# Reading an antibody interface on LDOC1

The binder covers a largely helical surface of bovine Protein LDOC1, where aromatic and aliphatic side chains lie among polar and charged ones. It is an antibody Fv, with heavy-chain (HC) and light-chain (LC) variable domains. All structures and binding effects described here are computed predictions, not laboratory measurements.

Target: MVDELVLLLHALLMRHRALSIENSQLMEQLRLLVCERATLLRQVRPPSCPVPFPETFDGESSRLPEFIVQTASYMLVNENRFCNDAMKVAFLISLLTGEAEEWVVPYIEMDSPILGDYRAFLDKMKQCFGWDDDEEDEDEYEEDDY

Starting design: VH: QVQLQESGPGLVKPSETLSLTCTVSGFSFRIYFWHWVRQAPGKGLEWLGVIFSDGSTNYNTPFTSRLTISVDTSKNQFSLKLSSVTAADTAVYYCARGLYLLLLHWGQGTLVTVSS VL: EIVLTQSPDFQSVTPKEKVTITCRASQSVEAQLHWYQQKPDQSPKLLIKHASTLQSGIPSRFSGSGSGTDFTLTINSLEAEDAATYYCQQGFDLPLTFGQGTKLEIK

Predicted starting complex, target first:
Amino acid sequence: MVDELVLLLHALLMRHRALSIENSQLMEQLRLLVCERATLLRQVRPPSCPVPFPETFDGESSRLPEFIVQTASYMLVNENRFCNDAMKVAFLISLLTGEAEEWVVPYIEMDSPILGDYRAFLDKMKQCFGWDDDEEDEDEYEEDDY
Amino acid sequence: QVQLQESGPGLVKPSETLSLTCTVSGFSFRIYFWHWVRQAPGKGLEWLGVIFSDGSTNYNTPFTSRLTISVDTSKNQFSLKLSSVTAADTAVYYCARGLYLLLLHWGQGTLVTVSS
Amino acid sequence: EIVLTQSPDFQSVTPKEKVTITCRASQSVEAQLHWYQQKPDQSPKLLIKHASTLQSGIPSRFSGSGSGTDFTLTINSLEAEDAATYYCQQGFDLPLTFGQGTKLEIK
Repeated sequence: MVDELVLLLHALLMRHRALSIENSQLMEQLRLLVCERATLLRQVRPPSCPVPFPETFDGESSRLPEFIVQTASYMLVNENRFCNDAMKVAFLISLLTGEAEEWVVPYIEMDSPILGDYRAFLDKMKQCFGWDDDEEDEDEYEEDDY
Repeated sequence: QVQLQESGPGLVKPSETLSLTCTVSGFSFRIYFWHWVRQAPGKGLEWLGVIFSDGSTNYNTPFTSRLTISVDTSKNQFSLKLSSVTAADTAVYYCARGLYLLLLHWGQGTLVTVSS
Repeated sequence: EIVLTQSPDFQSVTPKEKVTITCRASQSVEAQLHWYQQKPDQSPKLLIKHASTLQSGIPSRFSGSGSGTDFTLTINSLEAEDAATYYCQQGFDLPLTFGQGTKLEIK
């Protein structure tokens, strides 16, 4: 009874520890691959940028995924020009037109913290311009949770 | 509304340092790039350089040894210093606020004459 | 450094006519080409951004086209107030560069 609960808790703790170790190992492998990629890119360095300059974004939600991929790819290849999150956000803002250009004005005027946080800025764009490709679940709150 | 205003001496002697300040009215500087552009009388536009709010700069190649651009976000100002001036540096100097490399808003310009 | 060459250097034009100004880049700037208008004794004013996007507040008689190396600014029905010098500017790479300018005068 109590001993069975203690054994279950111990098993869960051991599983959690194992998963944490595996996660740490995967993060280290990722770090090494990123470093190796950077090294290989220097070896083929290059002259001109192989990634096209990103297209502008006018607020049409169906174009948001392409905008994010194009800008991220461009900044990755040109990482020496985009050395902090504020520069990345400034670059994104420079590509906004139409409704997106109008949308960003309040954040600029208020000096929103997202202007210095690339991930937070992208998350706000996804929220405001509709990232509808995520799986949409119907209301998952089943009657058993009343 | 954003307004940019250049200020500084209109006359500078040869071999001295030209010093200008751009005062910006309005809101936050964090995401804007701050440019200096000049125009010799009767000539075209020449880009001098840019500063971002973090203090990082990029100068046009002919000016890398003589040009210093600085920013003071607490005063909403950015400045130009061009050392060892000659008559060839006589021009109207513009400050401009950019979204990255797009020059959205320009100051009215100030003529600086280099003469003895 | 990317060199921008405008054509023509100068054009005298009758009101209501269509005016075309070209800008040629020494290498591809994709769509990162902007157009400015400078009236006498004034600072430049942005007209067209990203080759073809009309800046807010600019009359619809102005339009831009092109990508890569060849760009065009068009004024479909010239007005007297359009007498000015026009510059192209590339925002593709540093250093920023401008075309040499095209001066329009009214006949």

Numbering runs sequentially along each chain, without an antibody numbering scheme. Binder residues carry HC or LC, and all others belong to the target. Each mutant is built on the running best and compared with it.

## The first heavy loop and its surroundings

What does HC R30T do, replacing an arginine that forms a salt bridge with D111 and rests against L115? Predicted binding is about the same, and the swap is not kept. Threonine hydrogen-bonds to D111 and still touches L115, which may make the charge dispensable.

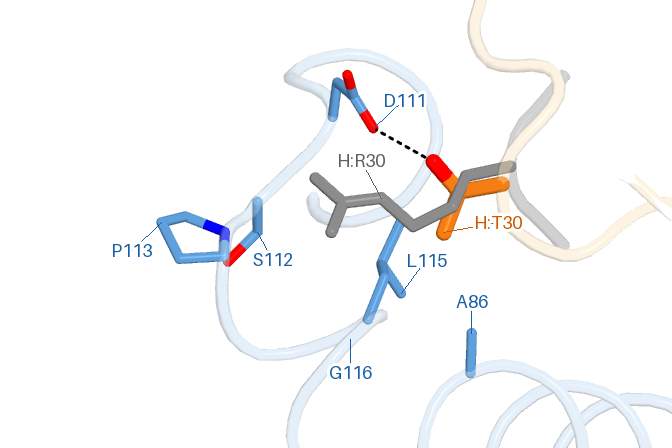
HC R30T near D111 and L115, with the old side chain gray, the new one orange and target residues blue. Dashes in these pictures mark polar contacts in a single prediction; the text goes by what most predictions agree on, which may be fewer bonds.

How do HC F27L, HC R30Y, HC D54Y and LC K49H fare together? The old residues respectively touch I108 and E109, contact D111 and L115, hydrogen-bond to N84, and pair with E101. Predicted binding is far weaker. The mutant cannot be placed reliably on the target, so contacts offer no explanation.

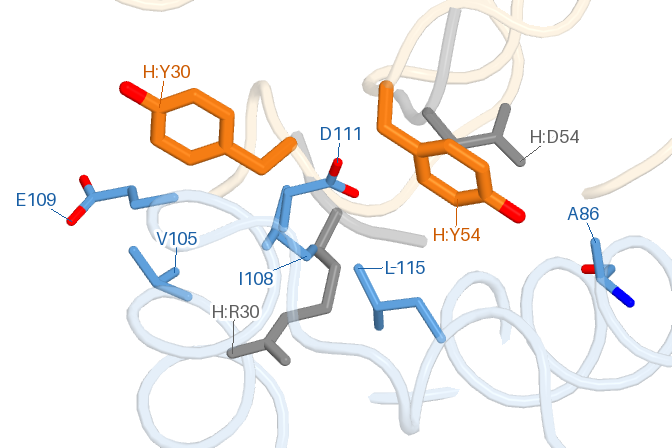
HC R30Y and HC D54Y near A86, I108 and D111, with the old binder laid onto the new pose.

What if HC R30T, at the D111 salt bridge, comes with LC T53S, at a position without steady target contact? The pair is expected to reduce affinity. HC T30 hydrogen-bonds to D111 but misses L115, while LC S53 only grazes T97. Since HC R30T alone is neutral, the light-chain swap or the combination is probably responsible.

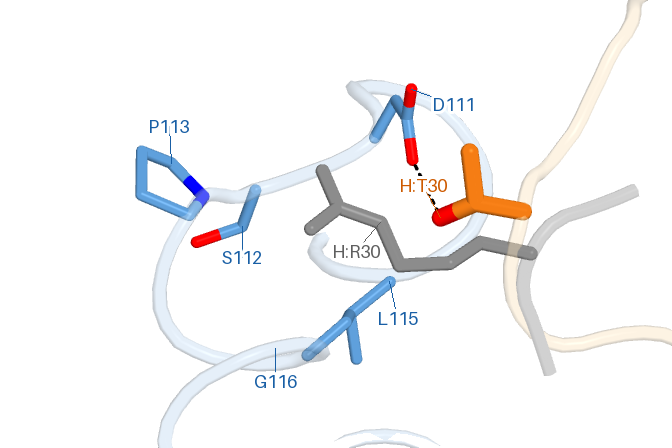
HC R30T beside D111, P113 and L115.

What follows from HC S28H and HC I31M, where serine hydrogen-bonds to D111 and isoleucine contacts A90, I93, I108 and L115? The swaps are expected to enhance affinity, and this mutant becomes the running best. Histidine lies against I108 and E109, methionine retains A90, I93 and L115, and HC F33 gains M87 and A90. The redistributed packing may explain the gain, though neither swap can be credited alone.

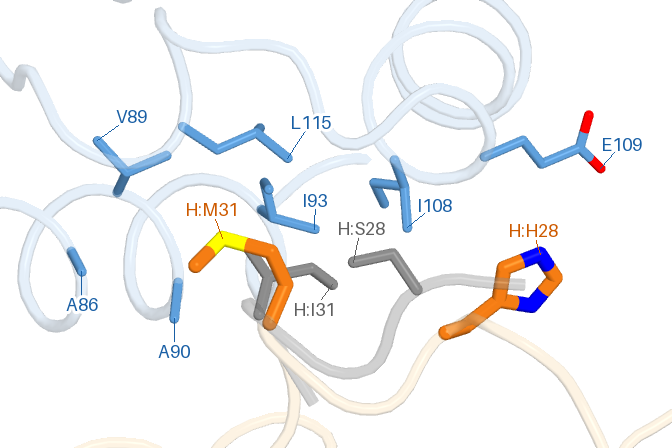
HC I31M and HC S28H among A90, I93, I108, E109 and L115.

## The third heavy loop and the aromatic patch

What happens when HC R30T, at the contact with D111 and L115, joins HC Y100F, whose tyrosine sits against F53, F82 and F91? This is predicted to diminish binding greatly. Threonine holds only D111, and phenylalanine leaves F53 while adding R81 and S94. The loss of the salt bridge from LC D93 to R81 and of the HC F33 contacts may contribute.

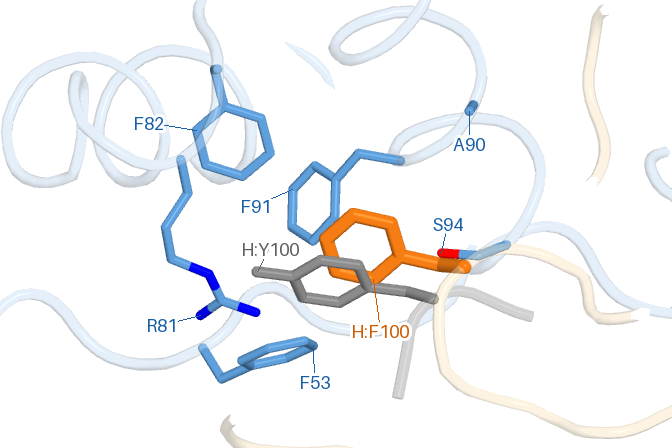
HC Y100F with F53, R81, F82, F91 and S94.

And HC Y100F alone, which removes just a hydroxyl from the ring touching those three phenylalanines? It is expected to hurt binding. The ring keeps the same partners, so the contacts do not explain the loss.

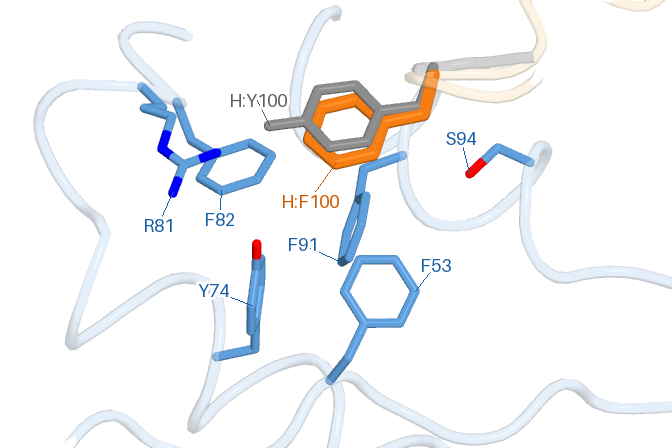
HC Y100F near F53, Y74, F82 and F91.

What comes of combining HC M31I, HC Y100F, HC L101D and LC H50Y? The methionine touches A90, I93 and L115, the tyrosine meets the aromatic patch, the leucine has no steady partner, and the histidine brushes T56. Predicted binding is stronger, and all four swaps enter the running best.

The pose shifts, and LC Y50 settles against F53, S94 and L95, with a hydrogen bond to S94. HC I31 touches A90, I108 and L115, HC F100 keeps the patch, and HC D101 remains without steady contact. The new tyrosine plausibly contributes, offering both a ring and a hydroxyl to a mixed surface, but its effect is not isolated.

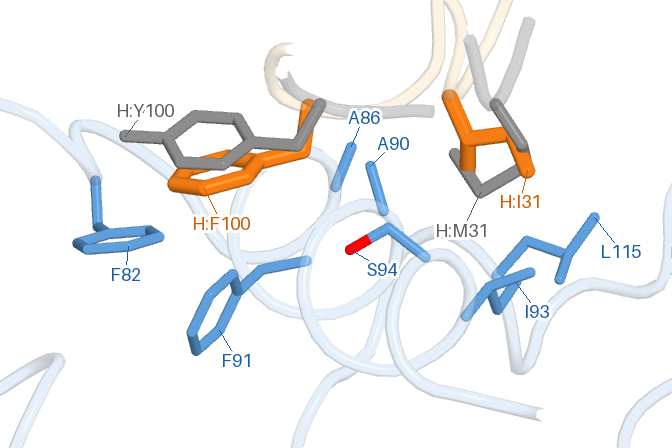
HC M31I and HC Y100F with F82, A90, F91 and L115.

Does it matter if HC F100Y now restores the hydroxyl to the ring contacting F53, F82 and F91? Predicted binding hardly changes, so phenylalanine stays. Tyrosine keeps F82 and F91 but loses F53, while the second heavy loop reaches R42. The hydroxyl's value seems to depend on the surrounding design.

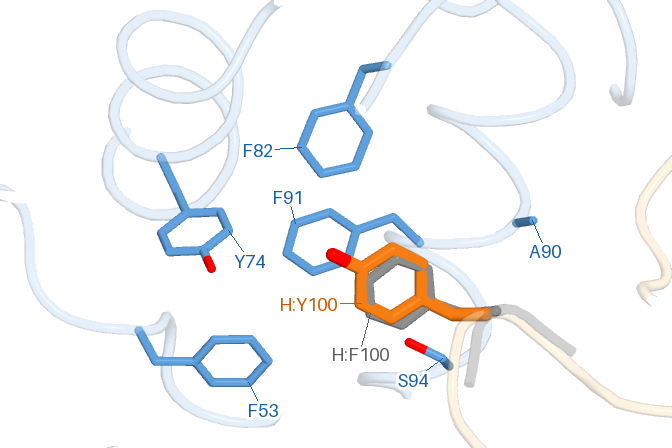
HC F100Y beside F53, F82 and F91.

## Around the rim

What is the effect of HC R30S, at the D111 salt bridge, with LC Q32F, whose glutamine touches F53 and hydrogen-bonds to Y74? Expected affinity stays level, and neither swap is kept. Serine hydrogen-bonds to D111, and the new ring meets F53, Y74, R81 and F91. HC F52 meanwhile loses A86 and M87, perhaps offsetting that packing.

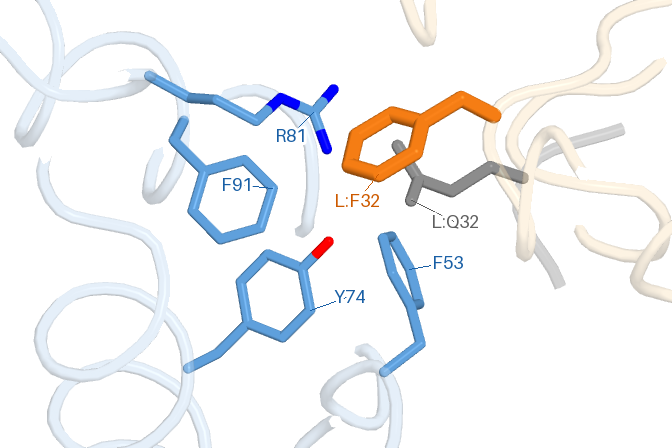
LC Q32F among F53, Y74, R81 and F91.

How does HC H28S fare, replacing a histidine that now only skims D111? It is predicted to boost binding slightly and joins the running best. Serine rests against D111 and hydrogen-bonds to it, suggesting that a short hydroxyl side chain suits this carboxylate in the current pose.

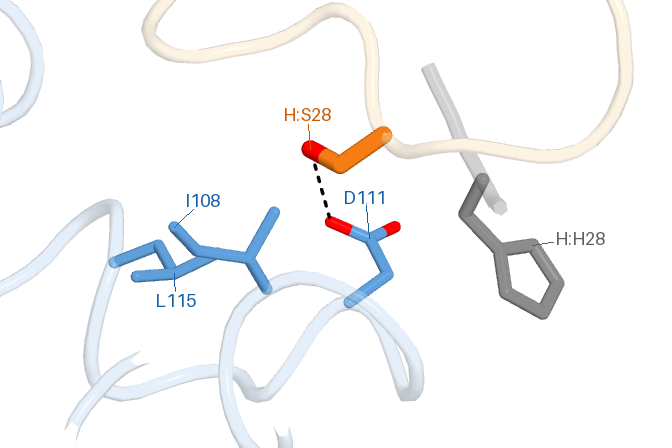
HC H28S near I108, D111 and L115.

What about LC S56H and LC L94Q, where serine hydrogen-bonds to E101 and leucine leans on R42? Predicted binding is much the same, and the running best stands. Histidine merely brushes E102, while glutamine hydrogen-bonds to R42, so one polar contact may compensate for another.

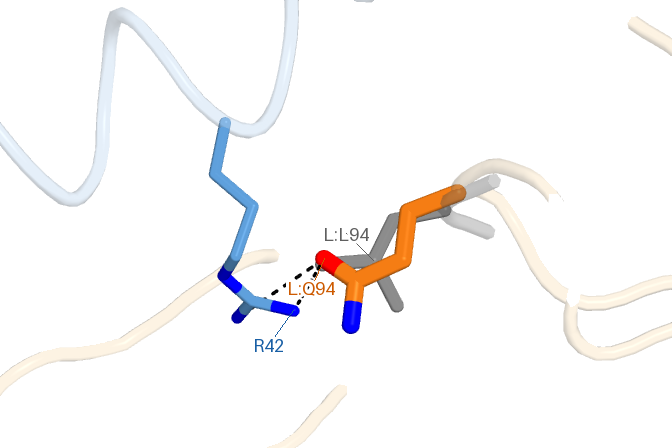
LC L94Q beside R42.

Do HC R30N and LC E30Y make a difference, given that arginine holds D111 and L115 while glutamate grazes F53 and Y74? Little change in affinity is expected, and both are set aside. Asparagine makes only faint contacts, whereas tyrosine touches C49 and hydrogen-bonds to its backbone, possibly an even trade.

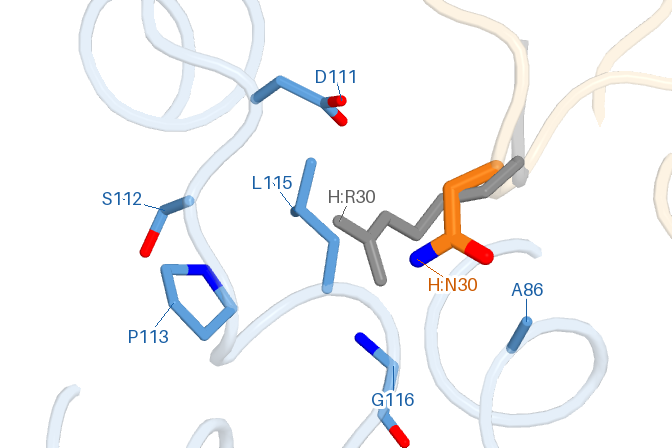
HC R30N near A86, D111, L115 and G116.

## The heavy loops along the helical face

What happens with HC I31W and LC A31M, where isoleucine nestles among A90, I108 and L115 and alanine just reaches F53? The pair is expected to reduce affinity sharply. The pose shifts, with tryptophan leaving A90 and I108 to lie along D111, P113, L115 and G116, while methionine meets F53. Tryptophan may be too bulky for the isoleucine's site, although it is not tested alone.

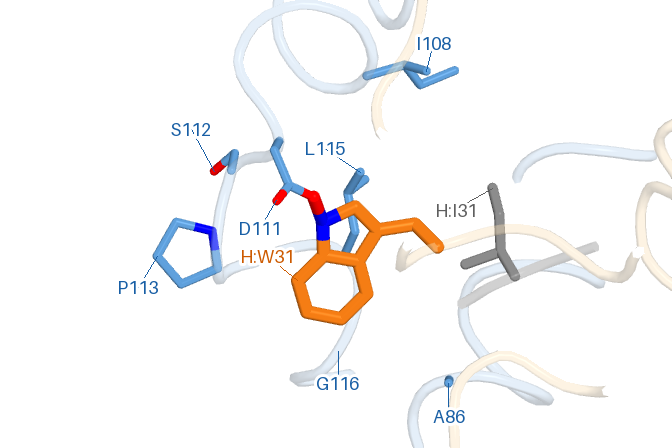
HC I31W with D111, P113, L115 and G116.

How does HC R30T behave in this running best, where arginine still contacts D111 and L115? Predicted binding is essentially unchanged, and arginine stays. Threonine again hydrogen-bonds to D111 and touches L115, supporting the idea that the salt bridge is replaceable.

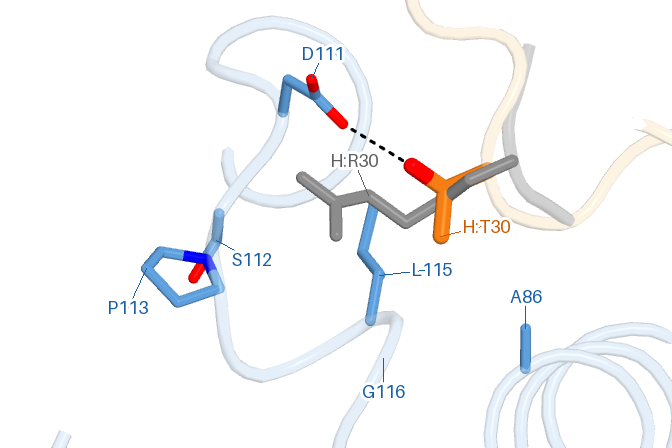
HC R30T near A86, D111 and L115.

What does HC F52I do to a position whose ring covers A86 and M87? Predicted binding is weaker. Isoleucine retains only M87, probably because its smaller, branched side chain cannot span the same surface.

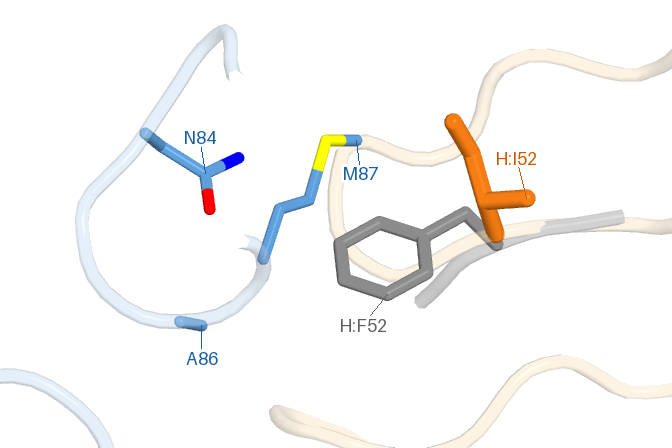
HC F52I beside N84, A86 and M87.

What if HC F100M replaces the ring against F53, F82 and F91, while LC S56N replaces the serine bonded to E101? Together they are expected to hurt binding. Asparagine preserves the hydrogen bond, but methionine trades F53 for A90. Lost aromatic packing is a plausible cause, though the swaps are not separated.

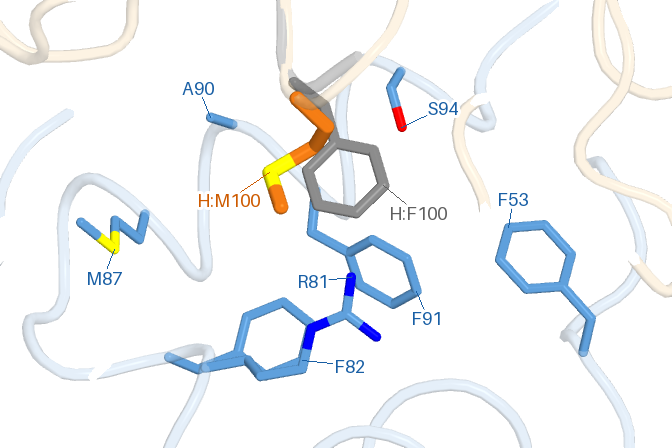
HC F100M among F53, F82, A90 and F91.

How do HC R30I, HC I31M, LC Y50I and LC F92N act together? Arginine holds D111 and L115; isoleucine touches A90, I108 and L115; tyrosine contacts F53, S94 and L95; and phenylalanine hydrogen-bonds through its backbone to R81. The set is predicted to diminish binding greatly. HC M31 keeps the old partners and adds I93, and LC N92 retains the backbone bond. However, HC I30 only grazes A86 and D111, and LC I50 keeps just F53. Losing the tyrosine's hold on S94 and L95 may matter, but no swap can be singled out.

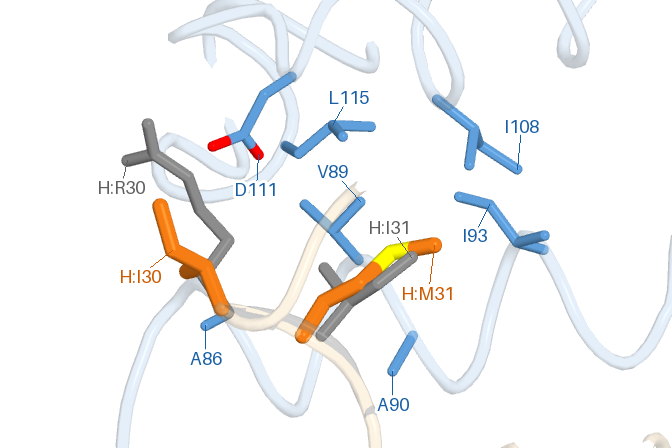
HC I31M and HC R30I near A90, I93, I108, D111 and L115.

## The whole interface

The best design overall is the mutant produced by HC H28S: VH: QVQLQESGPGLVKPSETLSLTCTVSGFSFRIYFWHWVRQAPGKGLEWLGVIFSDGSTNYNTPFTSRLTISVDTSKNQFSLKLSSVTAADTAVYYCARGLFDLLLHWGQGTLVTVSS VL: EIVLTQSPDFQSVTPKEKVTITCRASQSVEAQLHWYQQKPDQSPKLLIKYASTLQSGIPSRFSGSGSGTDFTLTINSLEAEDAATYYCQQGFDLPLTFGQGTKLEIK

Its predicted binding is far stronger than the starting design's, and its interface is modelled with confidence. Because HC S28 and HC I31 have returned, it differs from the start only by HC Y100F, HC L101D and LC H50Y.

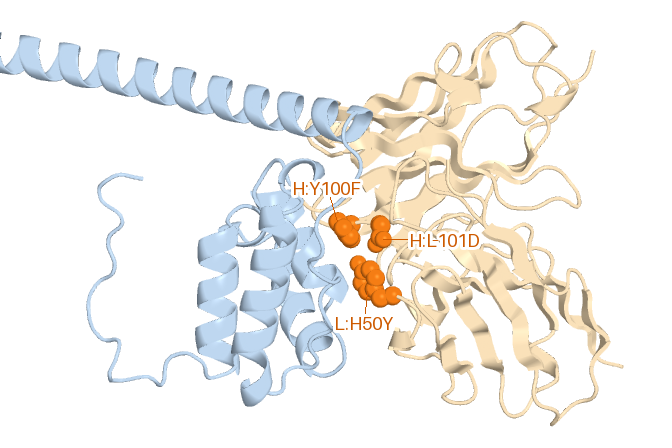
The final complex, with the target pale blue, the binder pale orange and side chains that differ from the start as orange spheres.

The predictions favor an aromatic ring at HC 100 against F53, F82 and F91, with phenylalanine and tyrosine comparable once HC D101 and LC Y50 are present. They favor phenylalanine over isoleucine at HC 52, across A86 and M87. The best design also places tyrosine at LC 50 against F53, S94 and L95, though its benefit cannot be separated from that of HC D101.

In the first heavy loop, the predictions favor a medium-sized hydrophobic residue at HC 31, near A90 and L115, and slightly prefer serine at HC 28, facing D111, in the final setting. HC 30 tolerates smaller polar residues in several mutants, though not in every combination.

The predictions argue against replacing the rings at HC 52, HC 100 or LC 50 with aliphatic side chains, and against tryptophan at HC 31. Of those warnings, only the one for HC 52 rests on a swap made alone.